# Side-chain choices in a minibinder for a HicB-like antitoxin

The surface covered by this binder centres on exposed β-strands of its target, a HicB-like antitoxin domain-containing protein from Acinetobacter. The strands offer hydrophobic side chains and backbone groups available for hydrogen bonding. Around them lie an acidic loop, the target's N-terminal segment and part of a helix. Every structure and outcome described here is computed, with nothing measured in a laboratory.

Target sequence: MLKMNLIYPVIKRKEHGTLSFHSKDFNLHVEAESVPEGIRKIKDQMVLKITEIAKSGNPLPDPDLELDEPGVIFIEIDSSLAKYRVERVNMTIPVNQLKWMDDRSLNKSNYVSELIWEDMKRQTQIK

Starting binder, 94 residues: SEELEERAREAARRLIRRIVRLLRERGPFPSGAEIAELERAQAIKSIAITLLQALDEGEDIEEPLEILREVSGGGDEEVDEVRELFERVARARQ

Predicted complex (target, then binder):
């Protein structure tokens, strides 16, 4: 099996010393003070969007490879995010927290994964 | 020069687009005979993406360029064009 990354074009523009990055396929826009910062920001938001689409079971947008505008660059993203797969891990959690979840009839794996997901969204949207 | 750098960017974009189209046509389950070729194409694509970004950042392009030389076998005009243009960019920056 050949592992293939997702790839999407992004438009980089520079206006008055401020850089902006736009993902047409995901309708995303970020500004940054440097190219490395901008690429990190737009990639983080693309990863978030891809994960949301995959969790909903919807298809990802096809990349507009023929996008021919000045400043086009390409962002590679791990294709495993598109499949929304799960893996088992072993963890040690305080008994009172386990009881907390049991008392509320919460699915432990789902609850923990949703907390992590919400934290990922919050941290990615900061700055 | 800015003209030389822009030519290098355009060559890299063309190469990236061509390889992405090839990989999408062949899919994730190529025949055993194709695997090595497609893995090389994927490596070349990633290096071209790196070169394009490094050029915009003003970063050193010599290391990704050395990797491109090692991975490419020659005989592909678009790969050769990217390599040659980025070699000229690197020399102009010395």
């Amino acid at each position: 099996m050949l592992k293939m990354n997702l790839i999407y074009p992004v438009i980089k523009r520079k206006e008055h010393g401020t850089l902006s990055f736009h993902s047409k396929d995901f309708n995303l826009h970020v500004e940054a003070e440097s190219v490395p910062e901008g690429i990190r920001k737009i990639k983080d938001q693309m990863v978030l969007k891809i994960t949301e689409i995959a969790k909903s079971g919807n298809p990802l947008p096809d990349p507009d490879l023929e996008l021919d505008e000045p400043g086009v660059i390409f962002i590679e993203i791990d294709s495993s995010l598109a499949k929304y797969r799960v893996e088992r891990v072993n963890m040690t959690i305080p008994v009172n927290q386990l009881k907390w979840m049991d008392d509320r009839s919460l699915n432990k794996s789902n609850y923990v994964s949703e907390l992590i997901w919400e934290d990922m969204k919050r941290q990615t949207q900061i700055k | 020069s800015e003209e030389l750098e822009e030519r290098a960017r355009e060559a890299a974009r063309r190469l990236i687009r061509r390889i992405v189209r090839l990989l999408r046509e062949r899919g994730p389950f190529p025949s055993g005979a194709e695997i090595a070729e497609l893995e090389r194409a994927q490596a070349i694509k990633s290096i071209a993406i790196t070169l394009l970004q490094a050029l915009d950042e003003g970063e050193d392009i010599e290391e990704p360029l050395e990797i491109l030389r090692e991975v490419s076998g020659g005989g592909d005009e678009e790969v050769d064009e990217v390599r040659e243009l980025f070699e000229r960019v690197a020399r102009a920056r010395q």

In the starting complex, binder helix 1 lays Arg13, Ile16 and Arg17 against target Phe74, while binder Arg21 and Arg24 reach the acidic loop. The binder's following loop meets target Met1 and Leu2. Helix 2 then runs from that N-terminal segment across the strands to target Val35 and Pro36. All substitutions are in the binder, and each step is compared with the best design so far.

## Step 1. K45A/I67R

With K45A/I67R, predicted affinity increases greatly. Binder Lys45 in helix 2 forms a salt bridge with target Glu76, whereas alanine only grazes target Ile7. Binder position 67, in helix 3, makes no lasting target contact with either side chain.

Elsewhere, binder Arg17 gains a salt bridge to target Asp68, and binder Arg21 and Arg24 settle against target Leu65 and Asp62 respectively, although binder Leu52 leaves target Ile73. Better seating of helix 1 may outweigh the lost contacts, but neither substitution can be credited alone. Both are carried forward.

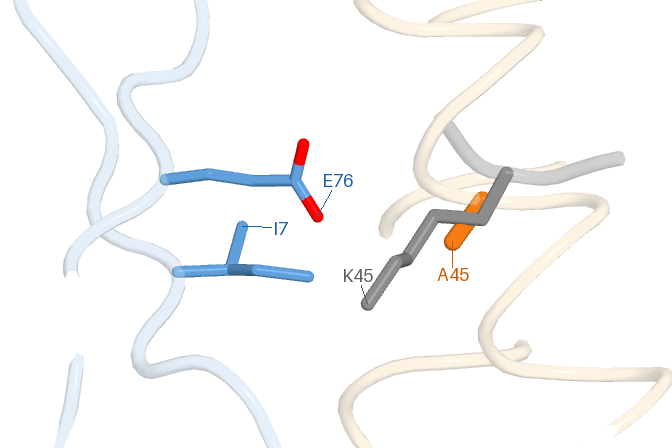
K45A beside target Ile7 and Glu76, with the old side chain in gray, the new one in orange and target residues in blue. Only one of the repeated predictions is pictured each time, with dashes for its possible hydrogen bonds; the text goes by what most predictions agree on, which may be fewer bonds.

## Step 2. R21W

R21W is predicted to be harmless, though no help, and is not kept. At this helix 1 position, arginine and tryptophan both rest against target Leu65. The hydrocarbon stretch of arginine may already supply what that leucine can use, leaving little for an aromatic ring to add.

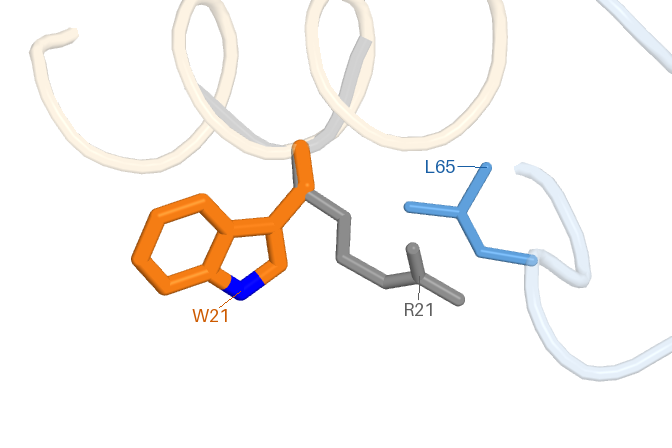
R21W and target Leu65, with the old binder overlaid on the new pose.

## Step 3. G27Q

G27Q leaves predicted affinity about the same. The binder's loop glycine brushes target Leu2 and Met4, and glutamine brushes only Met4. Binder Ile35 gains contact with target Leu2, and binder Gln42 gains a hydrogen bond to target Glu76. In exchange, binder Pro28 and Phe29 lose their hold on the target's N-terminus, and binder Arg17 loses its salt bridge. These changes may cancel, and glycine stays.

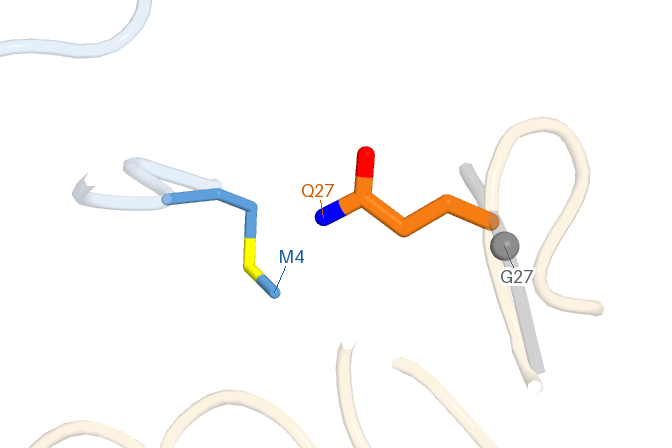
G27Q next to target Met4.

## Step 4. E57D

The calculation neither favors nor disfavors E57D. Binder Glu57 in helix 2 lies against target Val35 and Pro36, while the shorter aspartate reaches only Val35. Target Asp68 also loses both its salt bridge with binder Arg17 and its like-charged neighbour, binder Glu10. Shortening the side chain while preserving its charge seems to offer nothing, so the substitution is set aside.

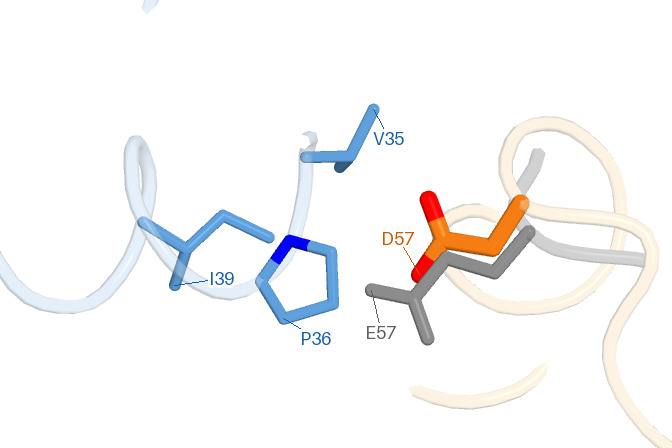
E57D with target Val35, Pro36 and Ile39.

## Step 5. R13Y/I49V

The R13Y/I49V variant is predicted to bind much more weakly and is dropped. In helix 1, tyrosine preserves arginine's hydrogen bond to the backbone of target Val72 and its packing against target Val72 and Phe74. In helix 2, valine keeps isoleucine's contacts with target Ile7 and Phe74 but no longer reaches Glu76.

Binder Gln42 loses a hydrogen bond to the backbone of target Asn5, and binder Arg17 loses its salt bridge, although binder Phe29 gains contact with target Tyr111 and Glu114. Valine may underfill the space over the strands, or tyrosine may shift helix 1. This pair cannot distinguish those explanations.

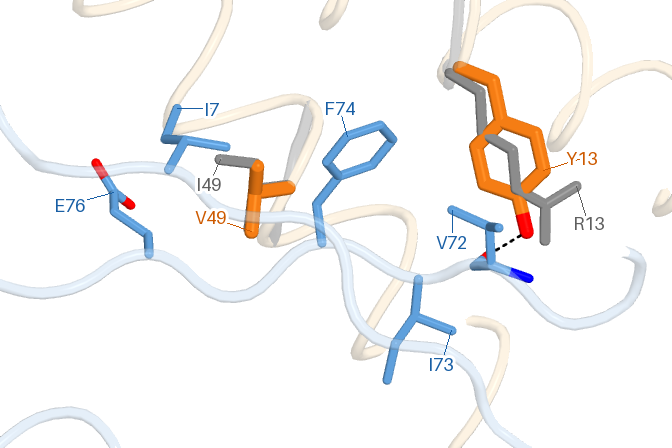
R13Y/I49V among target Ile7, Val72, Ile73, Phe74 and Glu76, with the old binder overlaid on the new pose.

## Step 6. S46Y

S46Y is predicted to impair binding. Binder Ser46 in helix 2 hydrogen-bonds to target Glu76. Tyrosine instead bonds to the backbone of target Asn5 and spreads over target Asn5, Ile7 and Glu76, while binder Gln42 loses its own bond to that backbone. The ring plausibly disrupts a compact polar network, so touching more of the target need not mean fitting it better. Serine stays.

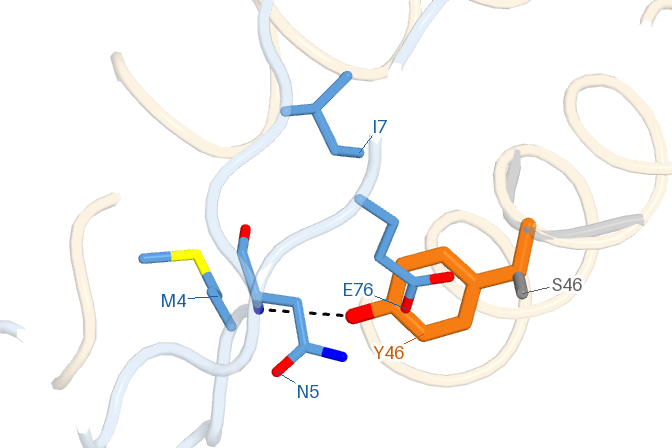
S46Y with target Met4, Asn5, Ile7 and Glu76, the old binder superimposed on the new pose.

## Step 7. R13K

R13K has little effect on predicted binding and is not adopted. Lysine gives up arginine's hydrogen bond to target Val72 and its packing against target Val72 and Phe74, forming a salt bridge with target Asp68 instead. Along helix 2, the salt bridge to target Lys12 passes from binder Asp56 to Glu57, and contacts with target Pro36 and Ile39 lapse. The new charge pairing may compensate for the lost packing.

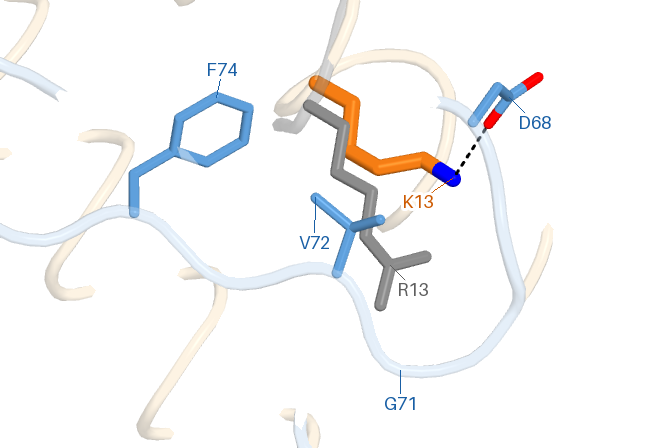
R13K near target Asp68, Gly71, Val72 and Phe74.

## Step 8. R13V/Q42V

Together, R13V/Q42V are predicted to be harmless, with no gain to carry forward. Binder Val13 still touches target Val72 and Phe74, without arginine's hydrogen bond. In helix 2, binder Val42 gives up glutamine's bonds to the backbone of target Lys3 and Asn5, keeps contact with target Met4 and adds Leu2. Salt bridges to target Asp68 and Lys12 also disappear.

Nonpolar contact may replace some polar bonding here. The tolerance of binder position 13 casts suspicion on I49V in step 5, though a problem specific to tyrosine remains possible.

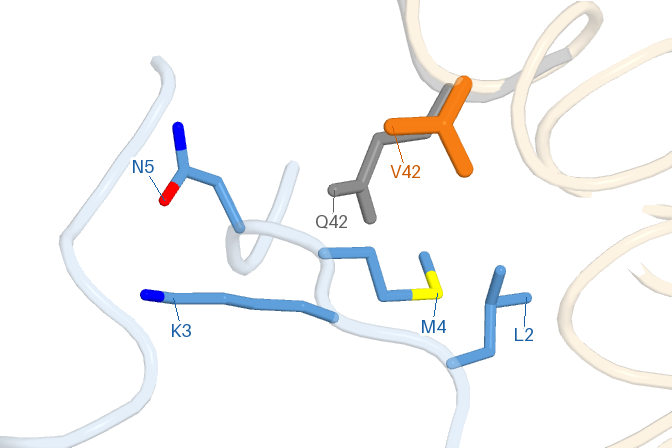
Q42V alongside target Leu2, Lys3, Met4 and Asn5.

## Step 9. R24Y/P28M

Predicted affinity holds roughly steady with R24Y/P28M. In helix 1, tyrosine retains arginine's contact with target Pro63 but loses the salt bridge and packing with target Asp62. In the loop, methionine lacks proline's backbone hydrogen bond to target Leu2 and lies against target Glu114 and Glu118. The new contacts may offset the losses, and neither substitution is kept.

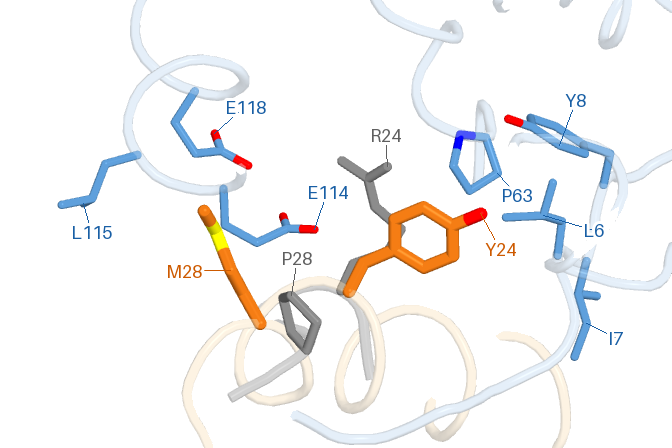
R24Y/P28M with target residues including Pro63, Glu114 and Glu118, the old binder overlaid on the new pose.

## Step 10. L23F

L23F is neutral in the calculation. Leucine and phenylalanine both reach from helix 1 to target Met4, and the variant loses the salt bridge from binder Arg17 to target Asp68. A flexible methionine can probably accommodate either hydrophobic partner. Leucine remains.

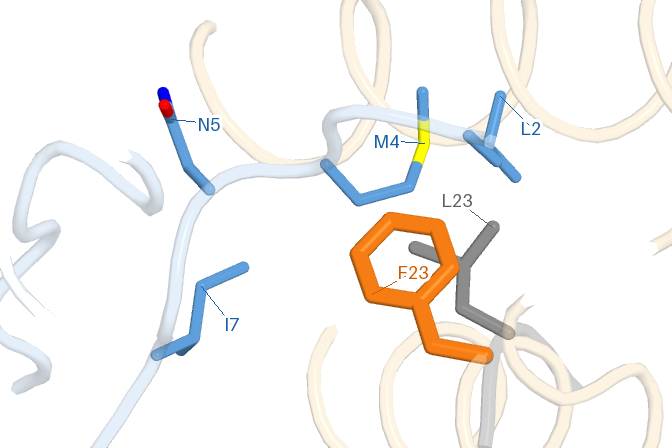
L23F facing target Leu2, Met4, Asn5 and Ile7.

## Step 11. I16W

I16W is predicted to be very harmful and is discarded. Binder Ile16 in helix 1 sits against target Phe74. With tryptophan, the binder cannot be placed reliably on the target, so there are no new contacts to interpret. A reasonable inference is that the large indole ring does not fit between helix and strand.

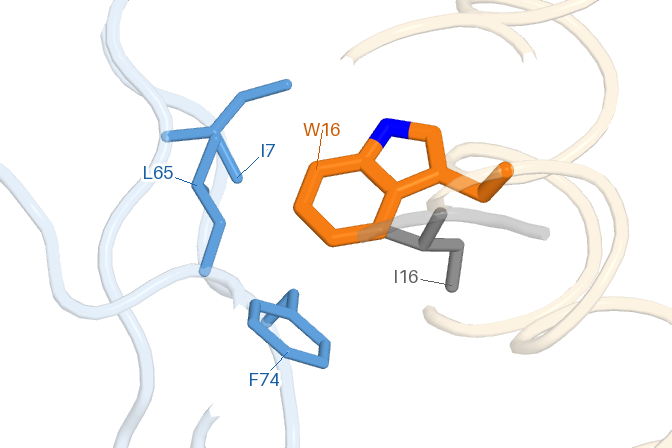
I16W with target Ile7, Leu65 and Phe74.

## Step 12. I16F

I16F is strongly disfavored by the calculation, and isoleucine stays. Replacing its contact with target Phe74 again leaves no trustworthy model of the complex. Phenylalanine is smaller than tryptophan and thoroughly hydrophobic, so the two results suggest that this site needs a compact aliphatic shape as well as nonpolar character.

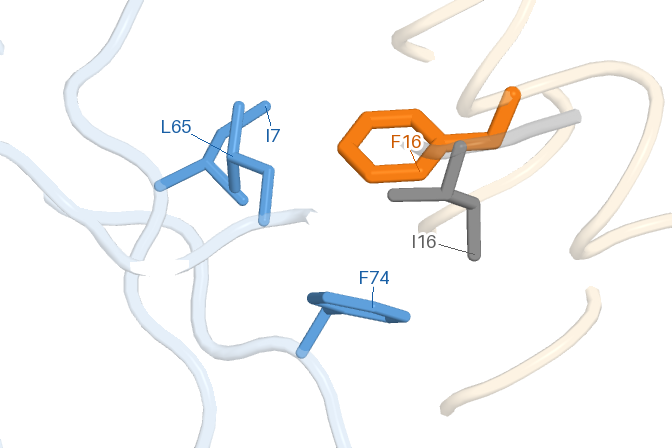
I16F with target Ile7, Leu65 and Phe74.

## Step 13. E10K

E10K makes no appreciable difference to predicted binding. Binder Glu10 in helix 1 lies near the like charge of target Asp68. Lysine removes that potential repulsion but finds no stable partner on the target. Water may already screen the two acids, and the substitution is not retained.

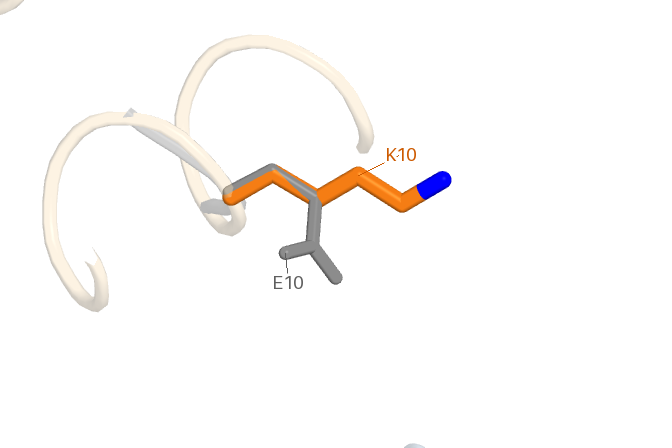
E10K with the old binder overlaid on the new pose and no target residue near enough to draw.

## Step 14. T50R

T50R is predicted to improve binding and joins K45A/I67R in the best design so far. Neither threonine nor arginine at this helix 2 position makes a persistent contact with the target, so the contacts do not explain the gain. Arginine's greater helix-forming tendency or its longer-range attraction to target acids could contribute, but both ideas are conjecture.

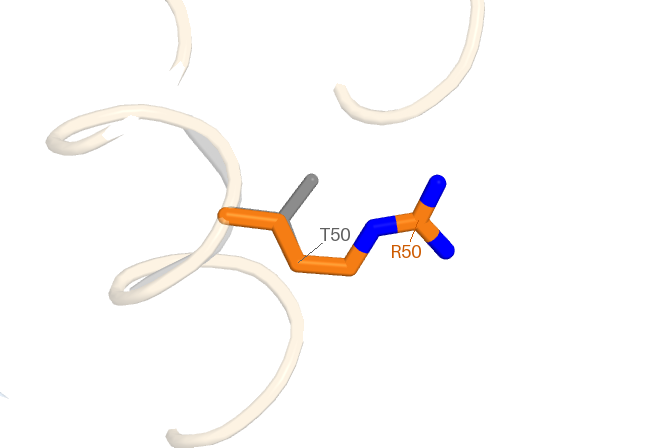
T50R, with no target residue close enough to be shown.

## Step 15. P28L

P28L is predicted to bind about as tightly as the best design so far. Proline's backbone hydrogen bond to target Leu2 gives way to a glancing contact between leucine and target Met1, and binder Phe29 loses its contact with that methionine. As in steps 3 and 9, this loop's grip on the target's N-terminus appears dispensable. Proline is retained.

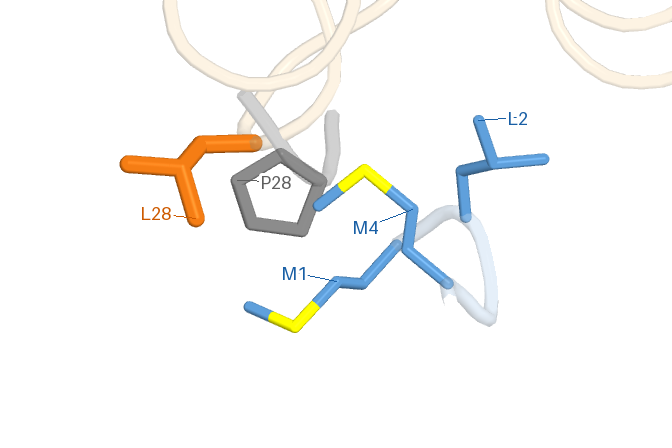
P28L beside target Met1, Leu2 and Met4.

## Step 16. E57A

With E57A, predicted affinity increases, and the substitution is kept. Alanine touches target Val35 and Pro36 just as glutamate does, so no new contact accounts for the gain. It may avoid the cost of holding a carboxylate against a nonpolar patch while also supporting helix 2. That reading fits step 4, where aspartate shortens the side chain but keeps the charge and brings no benefit.

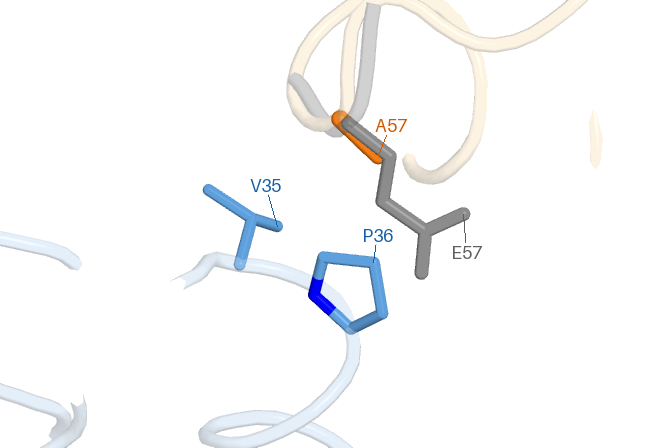
E57A against target Val35 and Pro36, with the old binder superimposed on the new pose.

## What this target wants from a binder

The best design overall carries K45A/T50R/E57A/I67R. Its interface is modelled with confidence, and it is predicted to bind far more tightly than the start.

Final binder sequence: SEELEERAREAARRLIRRIVRLLRERGPFPSGAEIAELERAQAIASIAIRLLQALDAGEDIEEPLERLREVSGGGDEEVDEVRELFERVARARQ

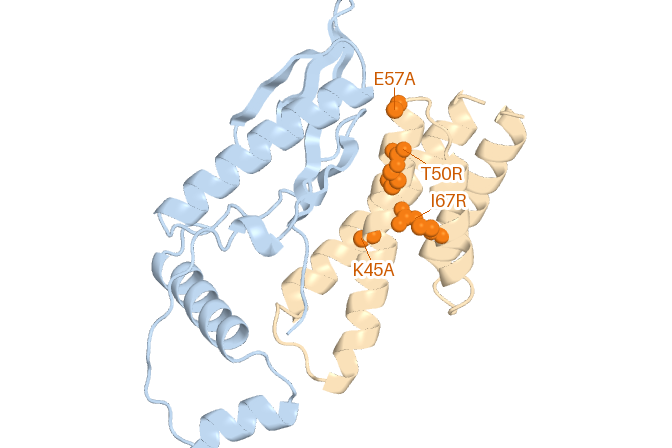
The whole final complex, with the target in pale blue, the binder in pale orange and side chains that differ from the start as orange spheres.

The predictions favor closely fitted aliphatic side chains over target Ile7 and Phe74, supplied by binder Ile16, Val20, Ile49 and Leu52. The evidence is strongest for isoleucine at position 16 and only suggestive at 49, while 20 and 52 are untested. Beside this core, they favor a small polar serine at binder position 46 facing target Glu76, and a small uncharged alanine at binder position 57 facing target Val35 and Pro36. Binder Ala45 and Arg67 are favored as a pair, and binder Arg50 is favored without any steady target contact.

At the rim, binder Arg17, Arg21 and Arg24 line the target's acidic loop, and binder Gln42 bonds to the target's N-terminal backbone. The rim positions tested are mostly forgiving, and exchanging one contact for another there tends to leave predicted affinity unchanged. The changes to avoid, according to the predictions, are aromatic rings at binder position 16, tyrosine at 46 and the R13Y/I49V combination.